Mutating a minibinder against a DUF4334 domain-containing protein from Actinomycetes

Target sequence: MTDARGTFEAFKNRDGEIPDAELDAFWALLRPAGIDFMLGEWKGGEFYTGHKANGFMKKLNWFGKTFVSASEAKPLVCLDADGNKFSNTEAMGGEASLWLEEFRGEVTASMVYDGRPVHDHFKVVDDNAVIGIMNGKGALDLSSGTPRHLYFYLERI

Starting binder sequence: MTLDEYLDRLAAMPNLSEQDGASAFIRAMFDYPAGEDLSGDQLEEIVEAVAEKRRRRQRRRRRR

Backbone model:
């Protein structure tokens, strides 16, 4: 059995499209995250699955997420033209908060955006990485006939 | 409302940034009533269409 870190690195380095089923199988093996585990600063990336929103984070110059507390979550820490970090509150209509939510039969740390009905669910790769799955109205890609989530990851700074 | 009417409203927004590809993308995906049915290619076309409509509005304002 390949450890979770090795599998995570293989997905990050995949040349080409990752099938959703592979990420779902990996997700199913991971343990839920607690809210306290999620606190801190995280650098983000996306898994390229062919989701309609793939590439959006690059347009936004997204750096990652910072969770100061359950009530102070910054989902879109972005870089400005000078390379300085800022919390982008425009793109998703505010910031976010952290909750424990049931997703796929498991209760895990989840982030809820202030301005859109969008939820990000997290599960633990190891002490320094999580997989994220974006859910909610408008967040599913329906263009291919089967609803598809956006998959991303966070790495602790 | 039609998609074209929606895009006219986006193009008229004063707080939509001048490089507003991300904003137009997000608003088409989440706020337009049929946005869930849009493909990634359609979303990219929408970004360009909004930019074009904004350029036309700038030309009209100069003629006033």
């Amino acid at each position: 059995m390949t450890d979770a870190r090795g599998t995570f690195e293989a997905f990050k380095n995949r040349d080409g499209e990752i099938p959703d089923a592979e990420l779902d199988a990996f997700w199913a093996l991971l343990r839920p995250a607690g809210i306290d585990f999620m606190l801190g600063e995280w650098k983000g990336g996306e898994f390229y699955t062919g989701h309609k929103a793939n590439g959006f984070m690059k347009k936004l110059n997204w750096f990652g997420k910072t969770f100061v507390s359950a009530s102070e979550a910054k989902p879109l820490v972005c870089l400005d033209a000078d390379g300085n970090k800022f919390s982008n509150t425009e793109a998703m209509g505010g910031e976010a908060s952290l909750w424990l939510e049931e997703f796929r039969g498991e209760v895990t740390a989840s982030m809820v955006y202030d301005g859109r009905p969008v939820h990000d669910h997290f599960k633990v790769v190891d002490d320094n990485a999580v997989i994220g799955i974006m859910n909610g109205k408008g967040a599913l890609d329906l263009s291919s006939g089967t609803p598809r989530h956006l998959y991303f990851y966070l790495e602790r700074i | 409302m039609t998609l074209d009417e929606y895009l006219d409203r986006l193009a008229a927004m004063p707080n939509l940034s001048e490089q507003d590809g991300a904003s137009a993308f997000i608003r088409a995906m989440f706020d337009y009533p049929a946005g869930e049915d849009l493909s990634g290619d359609q979303l990219e076309e929408i970004v360009e269409a909004v930019a074009e409509k904004r350029r036309r509005r700038q030309r009209r304002r100069r003629r006033r």

All structures here were modeled, so every effect on binding is a prediction rather than a measurement.

1. The first candidate carried the binder mutation L38->E and was inferior by the score to the starting binder, which remained the working design. L38 sat in a loop and only grazed target K52 and S143. With glutamate there, the binder could not be placed reliably, so an acid near a target lysine was no guarantee of a useful pairing.

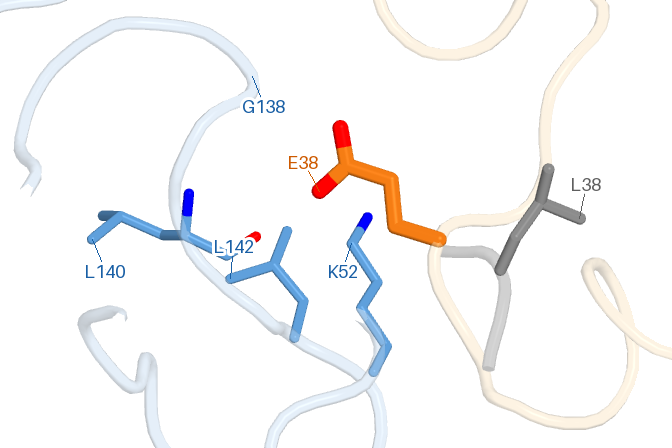
L38->E, with the old side chain in gray, the new one in orange, and target K52, G138, L140 and L142 in blue. In every panel, a dashed line is a polar contact in that particular model; the description keeps to bonds found in a majority of the models.

2. A51->I, in binder helix 4, left predicted binding essentially unchanged and was not kept. Neither alanine nor the larger isoleucine made steady contact with the target in this design.

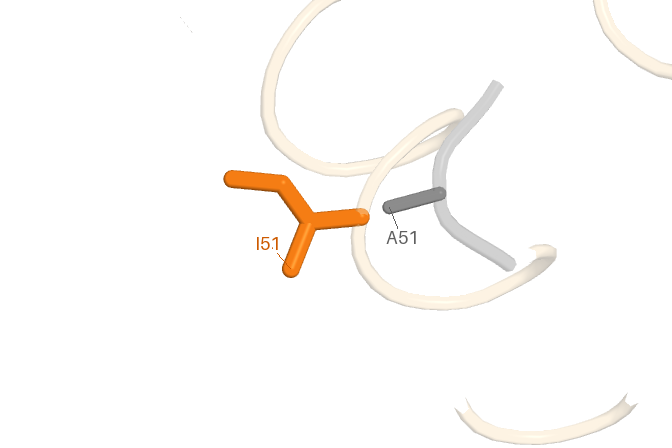
A51->I, with no target residue close enough to be drawn.

3. F30->Q in helix 2 and E36->D in helix 3 together reduced predicted binding. Binder F30 had rested against target M92, R116, V118, G138 and A139, while binder E36 had hydrogen bonded with target K52 and G138 and touched L142. The candidate had no dependable binding mode and was dropped. Losing the aromatic ring or shortening the acid could each have been responsible.

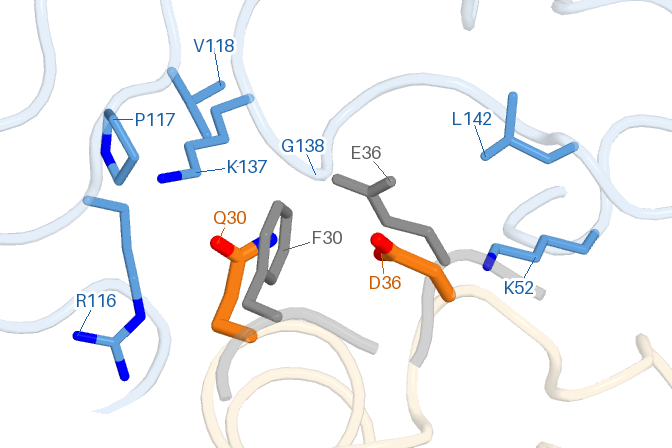
F30->Q and E36->D, with target residues including K52, R116, V118, G138 and L142.

4. With E36->R, the candidate was superior by the score and became the working design. Arginine kept the backbone hydrogen bond to target K52 and the packing against G138, but gave up the hydrogen bond to the G138 backbone and the contact with L142. It also brought a positive charge near target K137, which is normally unfavorable, so the contacts did not explain the gain.

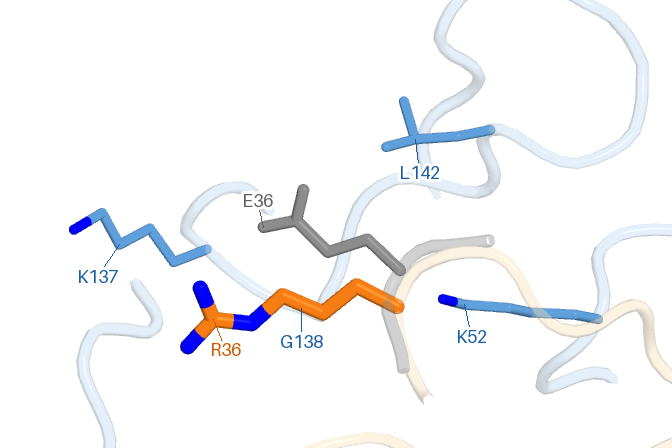
E36->R beside target K52, K137, G138 and L142.

5. F25->I in helix 2, combined with S39->T in a loop, improved predicted binding, and both were carried forward. Binder F25 had touched target A53, F56 and K59, whereas isoleucine met only F56. Threonine settled against target S143, which serine had merely brushed. Elsewhere, binder Q19 gained hydrogen bonds to the backbones of target L60 and L79 and packing against F86, while the losses included the salt bridge from binder E44 to target K59. A smaller residue at 25 may have let helix 2 sit differently, but neither mutation was tested alone.

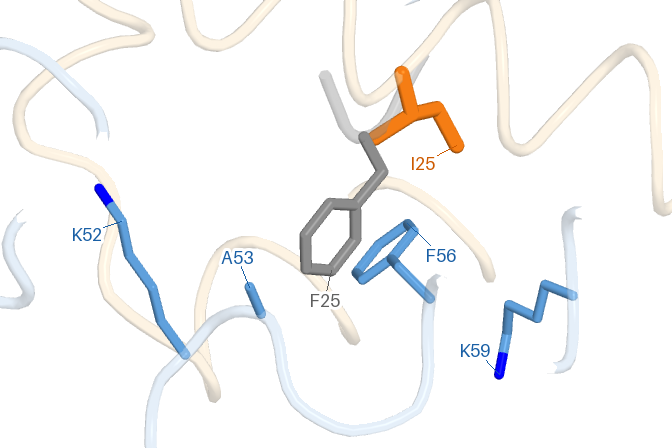
F25->I beside target K52, A53, F56 and K59.

6. F30->R greatly reduced predicted binding and was rejected. The phenyl ring had occupied a largely nonpolar site formed by target M92, V118, G138 and A139, along with R116. With arginine, no reliable placement of the binder emerged. A positive charge probably suited neither the nonpolar surface nor the neighboring target arginine.

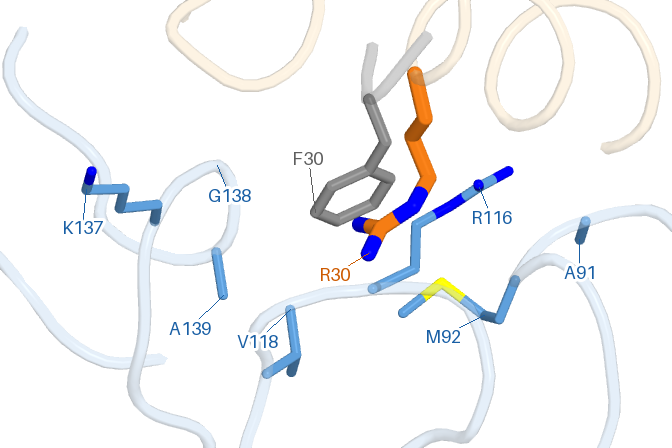
F30->R laid onto the earlier design's pose, with target residues including M92, R116, V118, G138 and A139.

7. A51->I, tried on the updated working design, was far superior by the score and was adopted. Alanine had made no steady contact, and isoleucine only grazed target K59, while packing was lost between binder M29 and target K52 and between binder T39 and target S143. These contacts did not account for so large a gain. The same mutation had been neutral in candidate 2, so its effect apparently depended on the mutations adopted since.

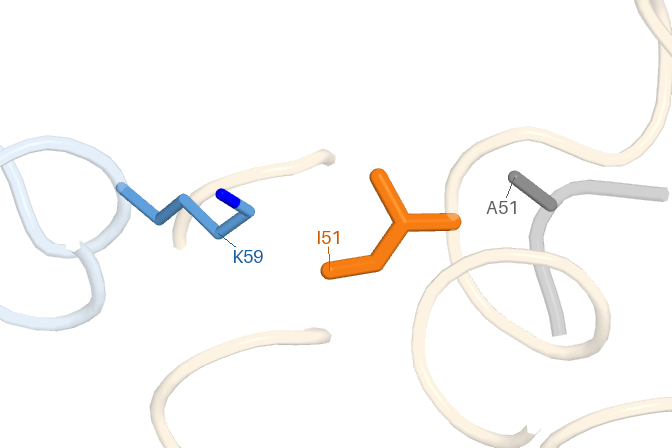
A51->I near target K59, with the old binder laid onto the new pose.

8. Predicted binding was sharply reduced by I25->Y, so isoleucine stayed. Tyrosine still lay against target F56 and added a hydrogen bond to the backbone of target K52. However, binder Q19 left target F86, and hydrogen bonds from binder S23 to target N88 and from binder L38 to target K52 disappeared. The bulky ring may have made its local gain by displacing other parts of the interface.

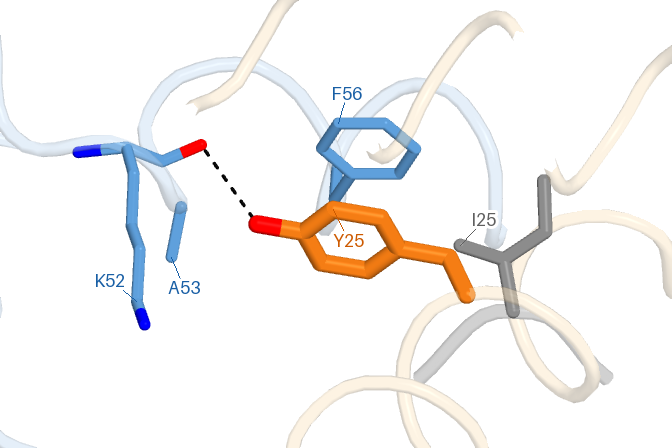
I25->Y with target K52, A53 and F56.

9. The candidate with E18->D, in helix 2, was inferior by the score and was set aside. Glutamate had lain along target K59, which aspartate scarcely reached. Because the charge was the same, the missing methylene group was the likely cause.

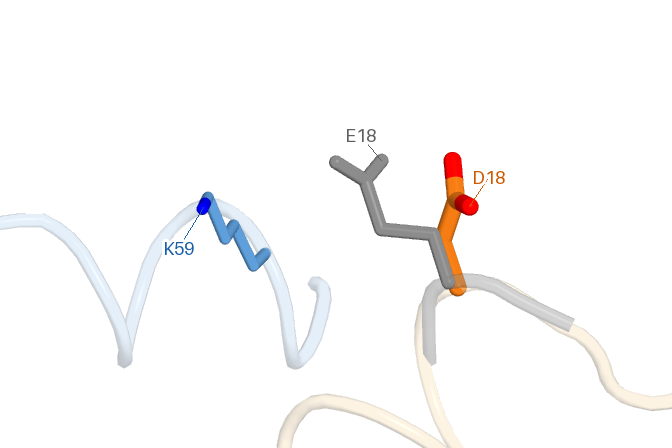
E18->D next to target K59.

10. Y32->P in a loop and G40->P in helix 4 greatly reduced predicted binding, and neither was kept. Position 32 had no steady target contact before or after. Proline at 40 pressed against target K52 and F56, where glycine had only brushed K52 and S143. Binder S23 switched its hydrogen bond from target N88 to the A91 backbone, binder F30 lost target V118, and binder R36 lost its backbone bond to target K52. Proline restricts the backbone, so either mutation could have distorted the binder.

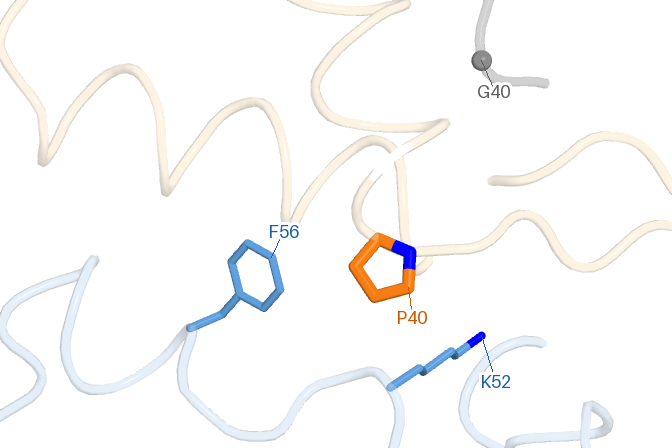
G40->P with target K52 and F56, the old binder laid onto the new pose.

11. R36->D gave a candidate far inferior by the score, and arginine was retained. Aspartate touched target L142 but lacked the backbone hydrogen bond to K52 and the packing against G138. Binder E18, S23 and I26 also lost contacts. Since glutamate and arginine had both engaged target K52 and G138 despite their opposite charges, aspartate's shortness or its weaker tendency to form helices may have mattered.

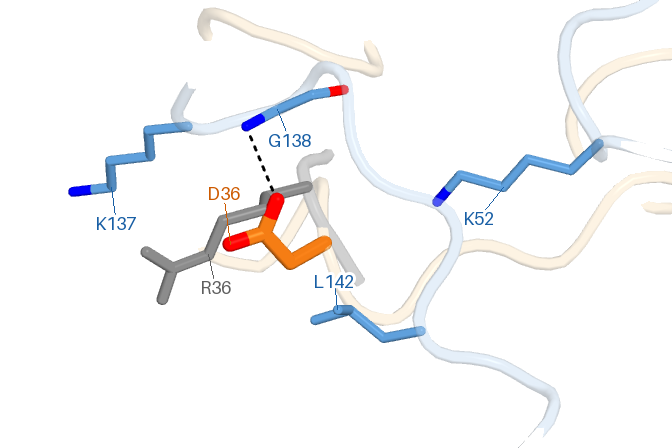
R36->D beside target K52, K137, G138 and L142.

12. After I25->V, predicted binding was about the same, and the working design kept isoleucine. Both side chains rested on target F56. Set beside the tyrosine result, this suggested that a compact, branched hydrophobic residue was enough here.

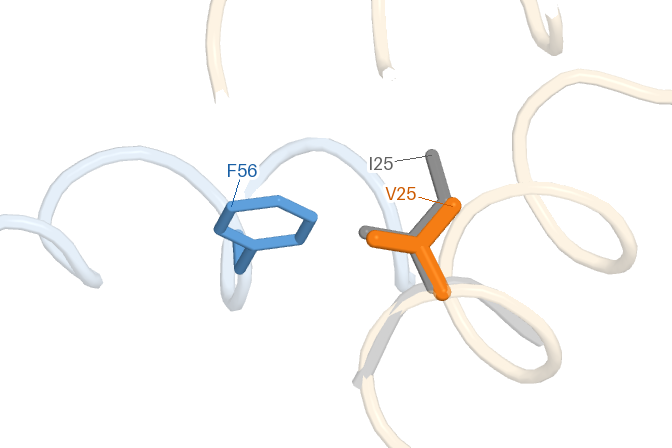
I25->V next to target F56.

13. F30->L strongly reduced predicted binding and was discarded. Leucine held on to target M92, R116 and G138 but did not reach V118 or A139. Contacts also shifted elsewhere, with binder L38 and L43 losing their interactions with target K52. Hydrophobicity alone seemed insufficient at position 30, where the broad, flat ring probably filled the site better.

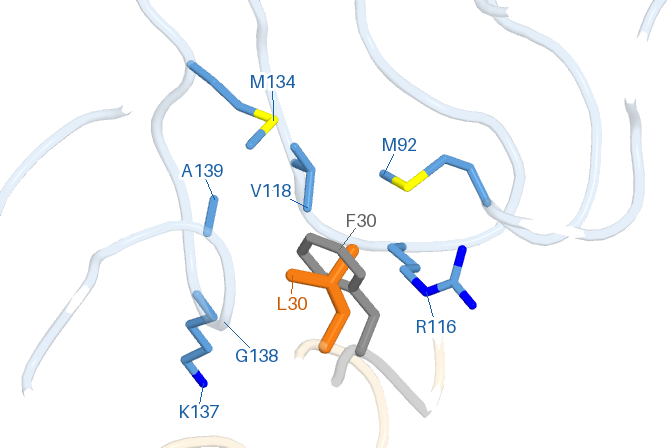
F30->L among target residues including M92, R116, V118, G138 and A139.

14. The helix 2 mutation D31->Q was far inferior by the score, so aspartate stayed. D31 had formed a salt bridge with target R116, whereas neutral glutamine simply leaned against it. Binder F30 also lost target V118, and a new salt bridge from binder R9 to target E90 did not make up the difference. The charge pair at 31 plausibly helped seat the adjacent phenylalanine, which touched the same arginine.

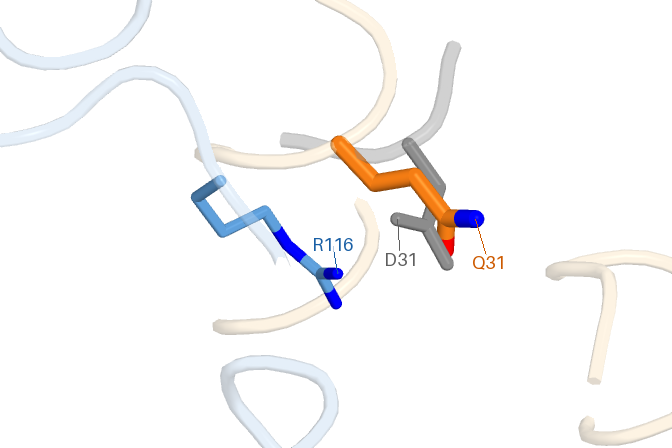
D31->Q next to target R116.

15. G40->A made no appreciable difference to predicted binding and was not adopted. The added methyl group turned a glancing contact with target K52 into packing, without evident benefit. Position 40 therefore did not seem to require glycine.

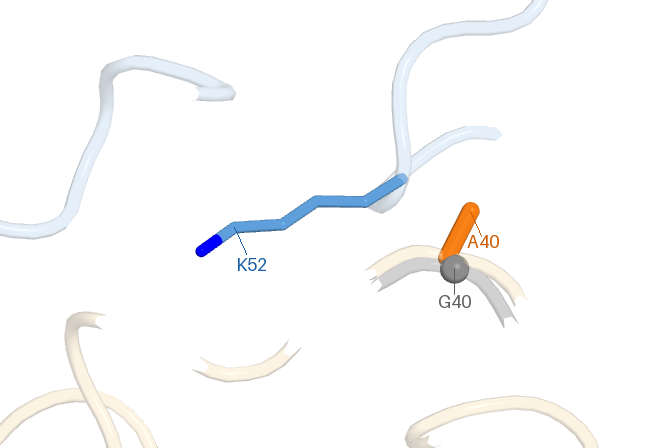
G40->A beside target K52.

16. With A22->L, in helix 2, predicted binding was greatly reduced, and alanine was retained. Both residues sat against target K59 and L60. Although some packing appeared elsewhere, nearby binder residues lost contacts: E18 with target K59, Q19 with target F86, and S23 with target N88. The larger side chain probably acted as a wedge where the helix needed to lie close.

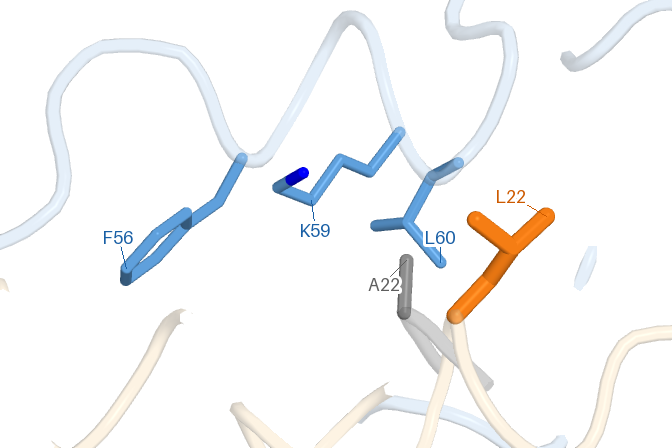
A22->L with target F56, K59 and L60.

17. D37->V, in helix 3, was level with the working design by the score and was not carried forward. Aspartate had skimmed target L142, and valine skimmed both L142 and K52. Such tolerance of a change from charged to nonpolar was consistent with a position at the rim of the interface.

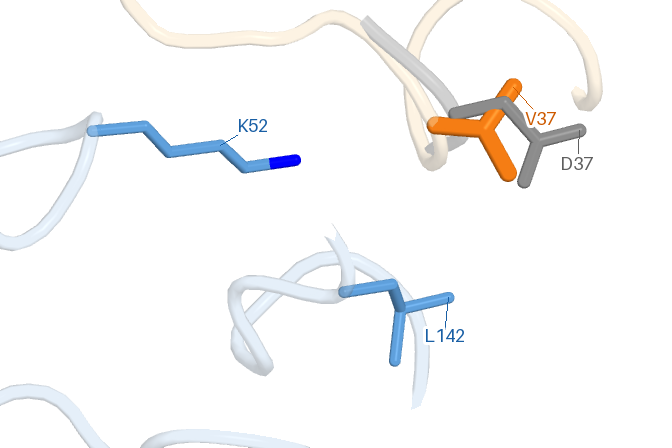
D37->V near target K52 and L142.

18. The candidate combining A22->V and I26->W, both in helix 2, was far inferior by the score and was rejected. Valine kept the contacts with target K59 and L60. Tryptophan, like isoleucine, met target F56 and L60, but exchanged A91 for M57. Binder E18 lost target K59, and binder Q19 lost both its hydrogen bond and its packing with target L60. Added bulk may again have shifted the helix, though the effect could not be assigned to either mutation.

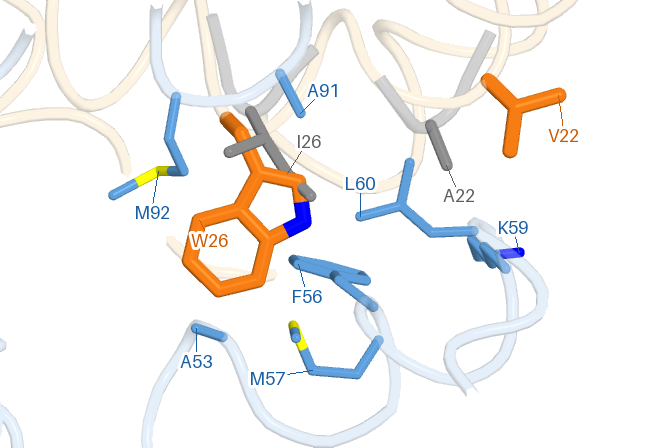
A22->V and I26->W, with target residues including F56, M57, K59, L60 and A91.

The best design overall was candidate 7, which carried F25->I, E36->R, S39->T and A51->I. It was far superior to the starting binder by the score, and its interface was predicted with confidence.

Final binder sequence: MTLDEYLDRLAAMPNLSEQDGASAIIRAMFDYPAGRDLTGDQLEEIVEAVIEKRRRRQRRRRRR

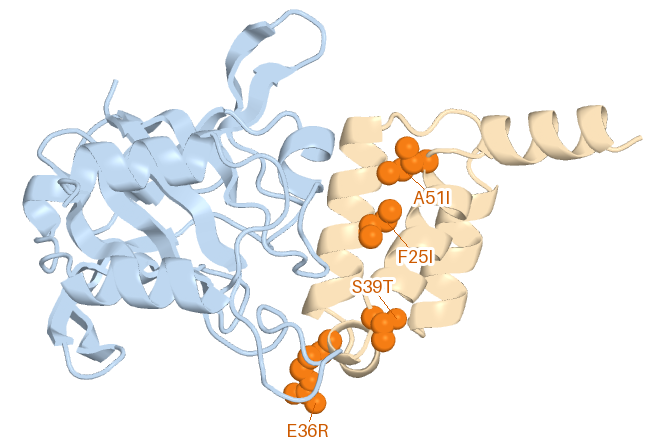
The whole final complex, with the target in pale blue, the binder in pale orange, and the side chains that differ from the start as orange spheres.

The predictions favored an interface carried mainly by binder helix 2. They favored phenylalanine at 30 for the site around target M92, V118 and A139, and an acid at 31 to pair with target R116. Against target F56, K59 and L60, they favored the reach of glutamate at 18, a small alanine at 22, and isoleucine or valine at 25, with binder I26 packing alongside. Binder Q19 hydrogen bonded to the target backbone at L60 and L79, binder S23 to target N88, and binder R27 paired with target E90, although these positions were never varied.

Beyond that helix, the predictions favored arginine at 36, next to target K52 and G138, and isoleucine at 51 once the other adopted mutations were present. They tolerated valine at 37 and alanine at 40. They disfavored arginine or leucine at 30, glutamine in place of the acid at 31, aspartate at 18 or 36, glutamate at 38, the paired prolines at 32 and 40, and extra bulk on the face of helix 2 that met target F56 and L60.